Biochemist: The target is a YCII-related domain-containing protein from Flaviaesturariibacter.

Target sequence: MFLINLTYRVAPDEVDRHLDAHRVFLERGYADGHFICSGPKAPRTGGIILARGDYDSIMRLIAEDPFYVHSVAEYHLQEFQPTMWAKGFDLTPGPSPGGEG

Starting minibinder: SELREAYLEAAEVLSRGGSVEEILRILKRLYRILKKEGDEEQAEAVYKVYKALKSGASADELQRILEENEDKLSRVIATMIRGFIRLYREKQ

The two are predicted to dock like this:
């Protein structure tokens, strides 16, 4: 699995300009089964995407992210192997209202 | 897949602030793909948005059509159409 850590490089109004396109990217990632959950950091300095897949598949997805294409965010990928999880963790419905990641 | 290619094109148009003609082309392409796949209900919902936009409907009218048909749309396509309506509203 991958934790995809985005850090914004641009002002909030520039982030918001690309946010609709970024949300289309996120929804596709959920529909493809790659994305498990995502959301803004607290404070809103970026976002986090929890994803499954191999490294090459995740890198191809990131290359299609409007936030990557337009240099809105820097990306850090941390691979990890989950060995423990909460019961019913993946029962959360799809994207929350105002999805961001 | 053909749907994935259409989603990528939509994200490009949204990021760039593309034209109404580009939005119309993507909506028509989605309609054709969904019809070909036998997804008649979603295809019809997409077509209602396409036809209204082609006929010069307001952004508010498009929003009402989206809301009336949102239960028939996948989250990807509903999100895409919502983005197109915001882009169109900015051009008015």
């Amino acid at each position: 699995m991958f934790l995809i850590n985005l850090t914004y490089r641009v002002a909030p109004d520039e982030v918001d300009r690309h946010l609709d396109a970024h949300r289309v990217f996120l929804e596709r990632g959920y529909a493809d089964g790659h994305f498990i959950c995502s959301g803004p950091k607290a404070p809103r300095t970026g976002g986090i995407i929890l994803a499954r897949g191999d490294y090459d598949s995740i890198m191809r997805l990131i290359a299609e992210d409007p936030f990557y294409v337009h240099s809105v965010a820097e990306y850090h990928l941390q691979e990890f192997q989950p060995t423990m999880w909460a019961k019913g963790f993946d029962l959360t419905p799809g994207p929350s209202p105002g999805g961001e990641g | 897949s053909e749907l994935r290619e259409a989603y990528l094109e939509a994200a490009e148009v949204l990021s760039r602030g593309g034209s109404v003609e580009e939005i119309l082309r993507i909506l028509k392409r989605l309609y054709r793909i969904l019809k070909k796949e036998g997804d008649e209900e979603q295809a019809e919902a997409v077509y209602k948005v396409y036809k209204a936009l082609k006929s010069g409907a307001s952004a508010d009218e498009l929003q009402r059509i989206l809301e009336e048909n949102e239960d028939k749309l996948s989250r990807v396509i509903a999100t895409m159409i919502r983005g197109f309506i915001r882009l169109y509203r900015e051009k008015q």

All structures and binding effects here are computed with a model, not measured.

Would you expect R4F to help this binder engage the target?

Structural biologist: No, it should hinder engagement. Binder R4, in helix 1, forms a salt bridge with target E64, despite lying near the like-charged target R28. The variant has no reliable pose, perhaps because phenylalanine cannot pair with that acid.

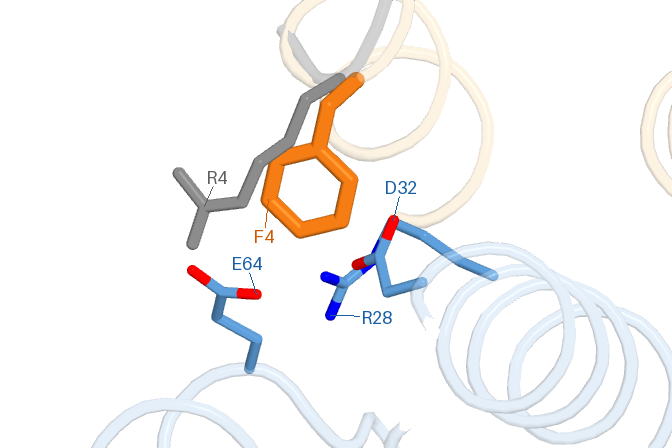
R4F on the parent's pose near target R28, D32 and E64, with the old side chain gray, the new one orange and target residues blue. In every panel, a dashed line is a polar contact in that particular model; only those that persist from model to model count as bonds in the text.

Biochemist: Does the M80K + G83A variant still hold onto the target as well as the parent?

Structural biologist: No, it is predicted to hold on less well. In binder helix 5, M80 grazes target V24 and G83 grazes target D20. The variant cannot be placed with confidence. A charge beside greasy V24 may be costly, but this step does not separate the substitutions.

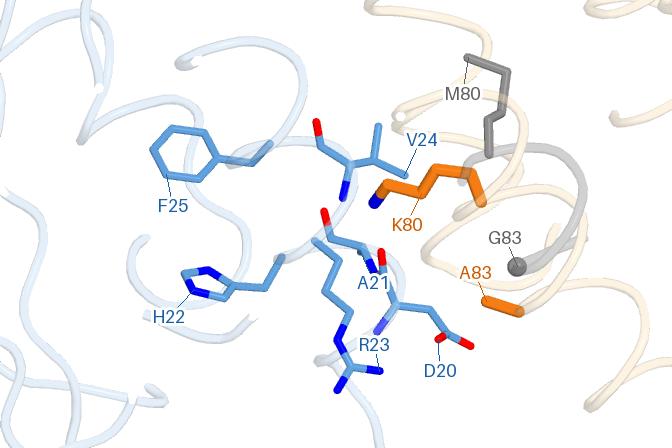
M80K + G83A on the parent's pose, near target D20 and V24.

Biochemist: State how Y7P + L8F alters the interaction.

Structural biologist: The predicted interaction is diminished. Binder Y7 rests against target R28, and binder L8 against target E64. Proline could disrupt helix 1 and phenylalanine could crowd the contact, though the pose is too uncertain to say.

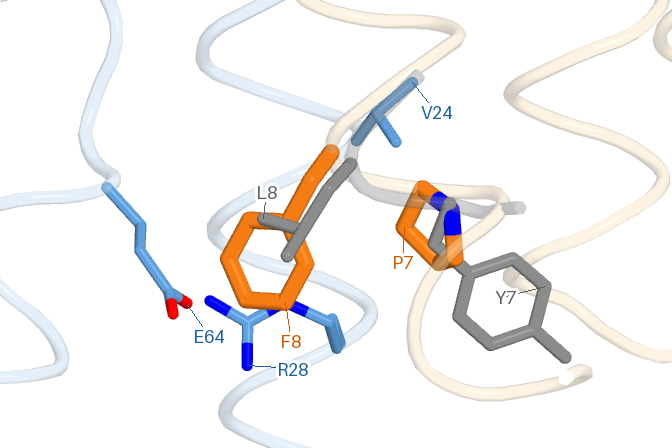
Y7P + L8F on the parent's pose, near target V24, R28 and E64.

Biochemist: Would you expect R4D to help?

Structural biologist: No, it should hinder engagement, and no convincing pose emerges. Aspartate would bring a negative charge toward target E64. Like phenylalanine, it gives up the salt bridge, which may explain both results.

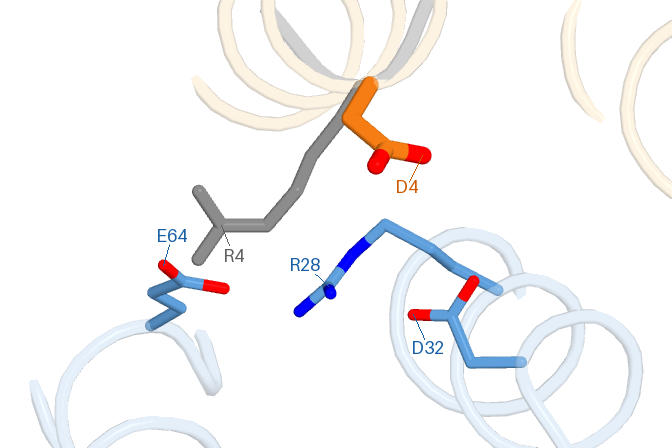
R4D on the parent's pose, near target R28, D32 and E64.

Biochemist: Does L8N + R86N hold on as well as the parent?

Structural biologist: No, the predicted hold is weaker, with no dependable pose. Binder L8 leans on target E64, while binder R86, in helix 5, forms a salt bridge with target D20. Asparagine offers neither leucine's nonpolar surface nor arginine's charge, so either loss could matter.

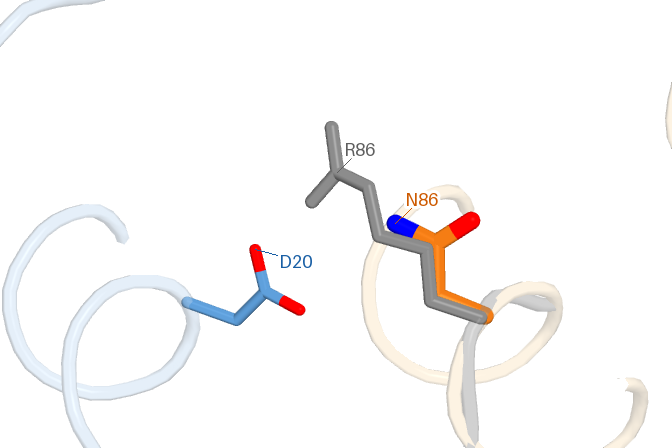
R86N on the parent's pose, near target D20.

Biochemist: How does Y7W alter the interaction?

Structural biologist: It is diminished in the prediction. The binder's tyrosine lies against target R28. Tryptophan can also stack on arginine, but the model cannot settle on a pose, so the larger ring may not fit.

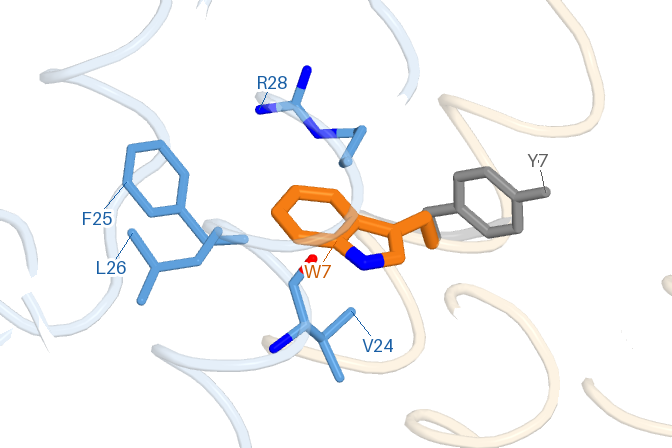
Y7W on the parent's pose, near target V24, F25 and R28.

Biochemist: Would you expect L8R + T79K to help?

Structural biologist: No, it should hinder engagement. Binder L8 touches target E64, and binder T79 nestles among target R23, V24 and E27. Positive charges might seem suited to those glutamates, but the pose becomes unreliable. Long side chains may be awkward in close quarters.

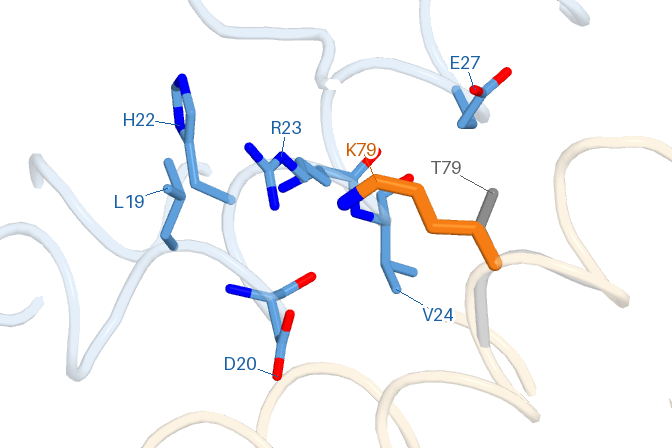
T79K on the parent's pose, near target R23, V24 and E27.

Biochemist: Does R75K + T79E hold on as well?

Structural biologist: No, it is expected to hold on less well, and its placement is uncertain. Binder R75 only brushes target E27. Glutamate at binder position 79 could repel E27, although length may be the problem it shares with lysine. Neither is tested alone.

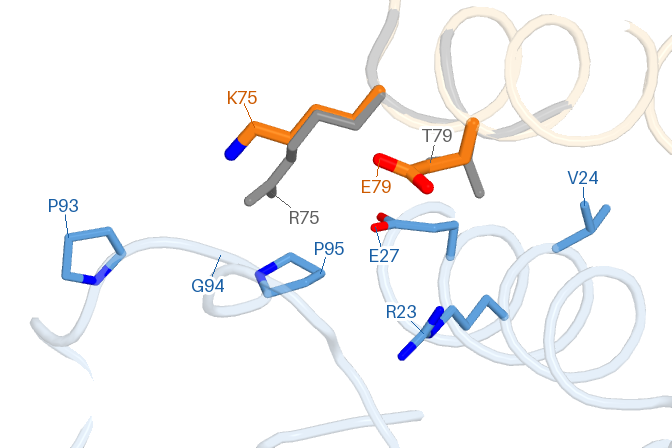
R75K + T79E on the parent's pose, near target R23, V24 and E27.

Biochemist: State how E40K + M80I alters the interaction.

Structural biologist: The predicted interaction is enhanced, and this becomes the parent. Binder position 40, in helix 3, makes no lasting target contact with either residue. Binder I80 sits firmly against target V24, which methionine only grazed. A compact, branched hydrocarbon plausibly suits that valine, though this step cannot assign credit.

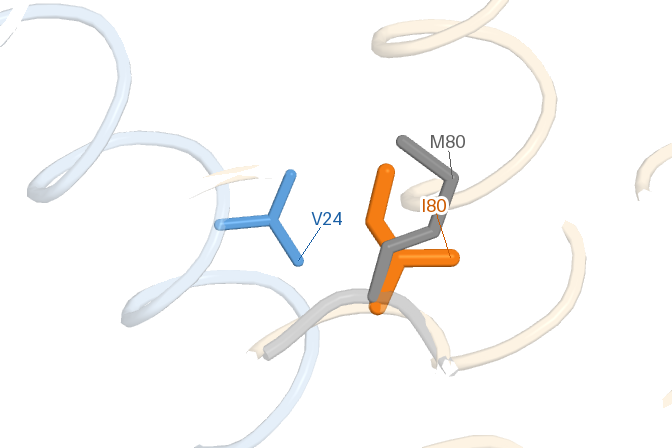
M80I beside target V24.

Biochemist: Would you expect V76E + R86G to help?

Structural biologist: No, it should hinder engagement severely, and no credible pose remains. Binder V76 lies against target E27 and R28, so glutamate would approach another acid. Glycine at binder position 86 removes the bridge to target D20 and may loosen the helix.

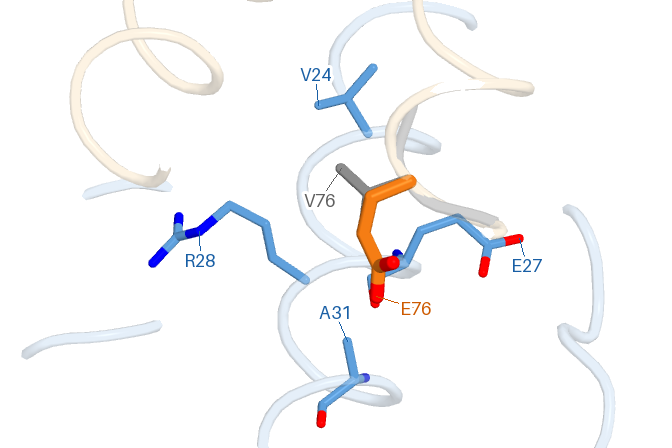
V76E on the parent's pose, near target E27 and R28.

Biochemist: Does G83A alone hold on as well as the parent?

Structural biologist: Yes, and even better in the prediction, so it is carried forward. Binder A83 rests on target D20, which glycine scarcely reached, and binder R75 gains a salt bridge with target E27. The methyl group probably fills a small gap and steadies the helix. That makes lysine the likelier liability in M80K + G83A.

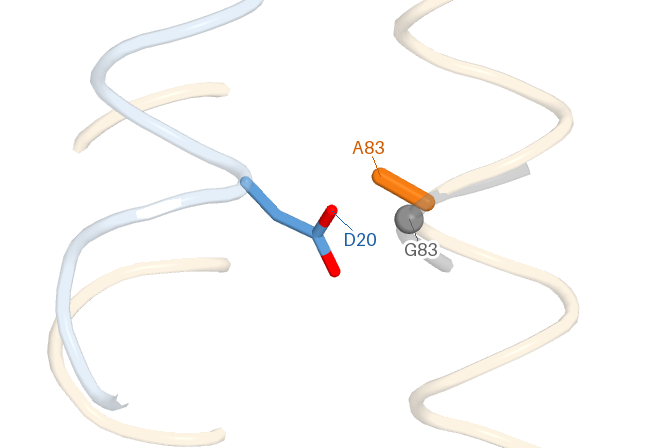
G83A beside target D20.

Biochemist: How does the reversal K40E alter the interaction?

Structural biologist: It leaves the predicted interaction essentially unaltered, and the parent keeps K40. Neither side chain contacts the target consistently, which suggests that M80I supplied the earlier gain.

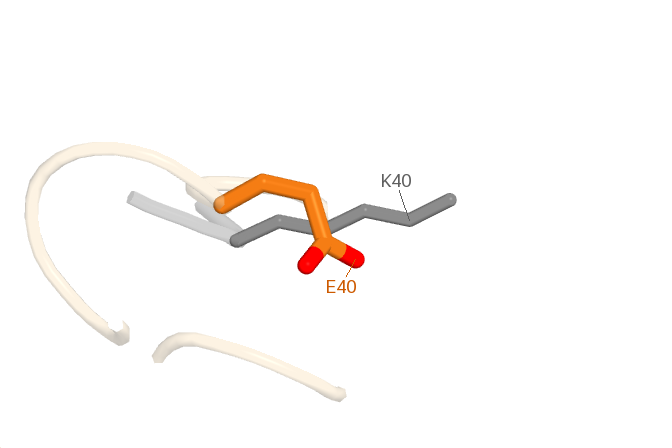
K40E, with no target residue close enough to be drawn.

Biochemist: Would you expect V76I + R86Q to help?

Structural biologist: No, it should greatly hinder engagement, and the pose is unreliable. Isoleucine adds bulk where binder V76 meets target E27 and R28. Glutamine cannot reproduce the salt bridge from binder R86 to target D20. Either could be responsible.

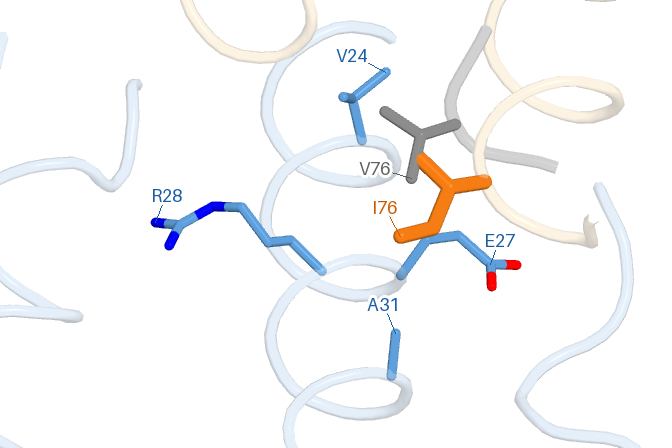
V76I near target V24, E27, R28 and A31.

Biochemist: Does Y7L + I80S hold on as well?

Structural biologist: No, its predicted hold is far weaker. Binder L7 still meets target R28, though without an aromatic ring, while binder S80 only skims target V24. Lost hydrophobic contact is a plausible cause, but the ring may matter too.

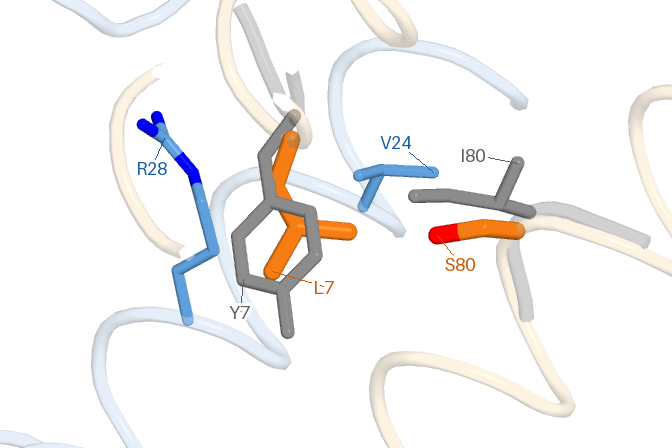
Y7L + I80S near target V24 and R28.

Biochemist: State how I80W alters the interaction.

Structural biologist: The predicted interaction is sharply diminished, with no trustworthy pose. Tryptophan is probably too large for the space binder I80 fills against target V24. Being hydrophobic does not seem to be enough here.

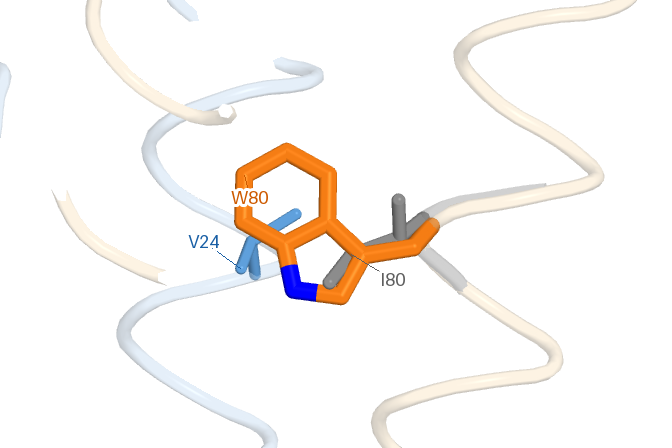
I80W on the parent's pose, near target V24.

Biochemist: Would you expect L14Y + S15N to help?

Structural biologist: No, it should hinder engagement badly. In helix 1, binder L14 lies on target D20 and A21, while binder S15 hydrogen-bonds to target H18 and touches target H70. Both replacements are larger and may crowd this patch, but the model finds no clear placement.

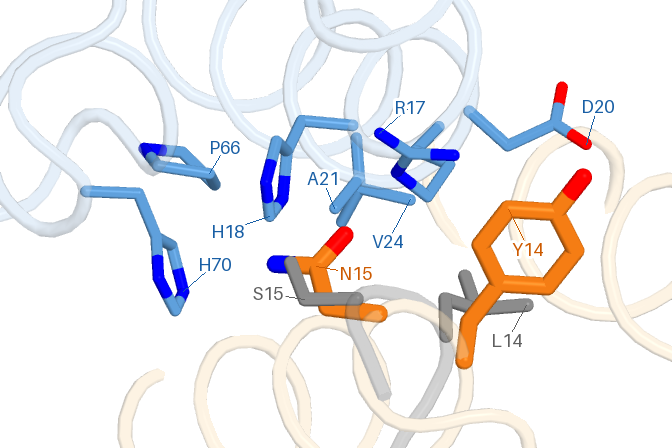
L14Y + S15N on the parent's pose, near target H18, D20, A21 and H70.

Biochemist: Does R4M + R75K hold on as well?

Structural biologist: No, it is expected to hold on much less well, and its pose is uncertain. Binder R4 and R75 form salt bridges with target E64 and E27, respectively. Methionine has no charge, and lysine keeps the charge with less reach, so both bridges may suffer.

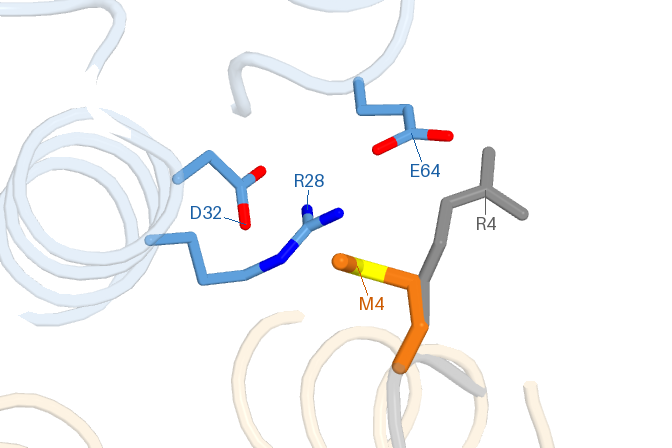
R4M on the parent's pose, near target R28, D32 and E64.

Biochemist: How does E12D + L87I alter the interaction?

Structural biologist: It is enhanced in the prediction, and both substitutions join the parent. Binder position 12, in helix 1, has no steady target contact before or after. Binder I87, in helix 5, just reaches target D20, where leucine made no lasting contact. So light a touch does not really explain the gain, and neither substitution is isolated.

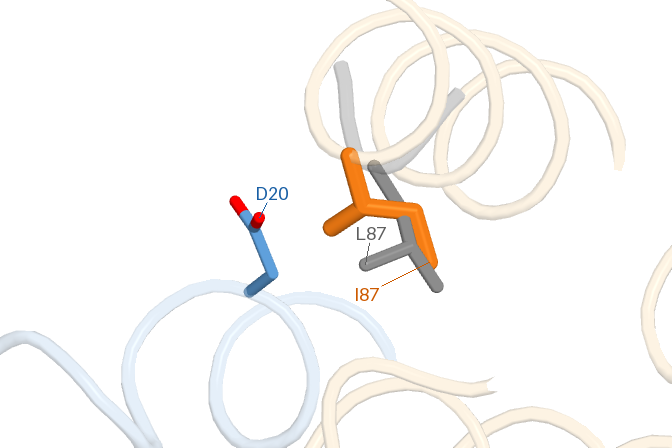
L87I near target D20.

Biochemist: Would you expect R75Y + V76I to help?

Structural biologist: No, it should hinder engagement greatly. Binder R75 bridges to target E27 and touches target G101, whereas tyrosine lies against target P93 instead. Binder I76 keeps valine's contacts with target E27 and R28 and adds target A31. The lost bridge may outweigh that addition, although V76I could itself be harmful.

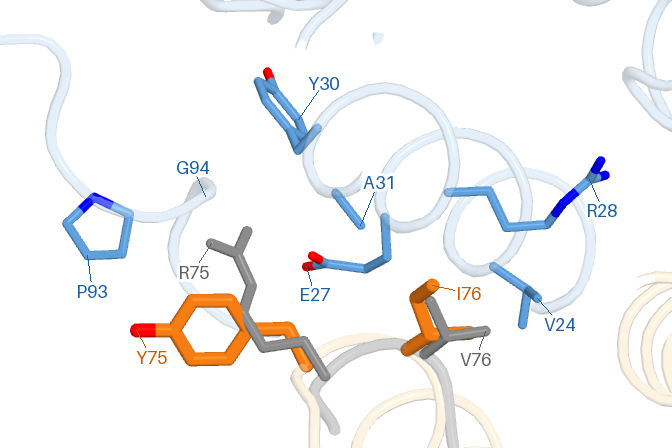
R75Y + V76I near target E27, R28, A31 and P93.

Biochemist: Which design comes out best overall?

Structural biologist: The one carrying E12D + E40K + M80I + G83A + L87I. It has a confidently modelled interface and is predicted to bind far better than the start.

Final sequence: SELREAYLEAADVLSRGGSVEEILRILKRLYRILKKEGDKEQAEAVYKVYKALKSGASADELQRILEENEDKLSRVIATIIRAFIRIYREKQ

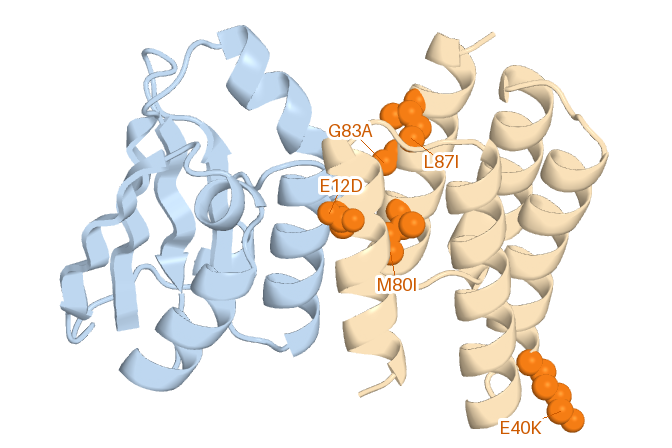
The final complex, with the target pale blue, the binder pale orange and side chains that differ from the start as orange spheres.

Biochemist: What does this target want from a binder?

Structural biologist: The predictions favor close packing by binder helices 1 and 5, supported by salt bridges from binder R4, R75 and R86 to target E64, E27 and D20, respectively. Evidence for keeping arginine is clearest at position 4, since the others change only alongside another substitution.

In helix 5, they favor a medium, branched hydrophobic residue, I80, against target V24, and little A83 against target D20. Compact V76 and T79 cover the target surface around R23, V24, E27 and R28. In helix 1, the favored design keeps aromatic Y7 on target R28, nonpolar L8 on target E64, A11 and L14 around target A21, and small, polar S15 bonded to target H18.

The predictions discourage tryptophan at binder positions 7 and 80 and, less certainly, giving up the other arginines, putting long charged residues at 76, 79 or 80, shrinking 80 to serine, or enlarging 14 and 15. They favor modest substitutions that fill small gaps while preserving the charge pairs.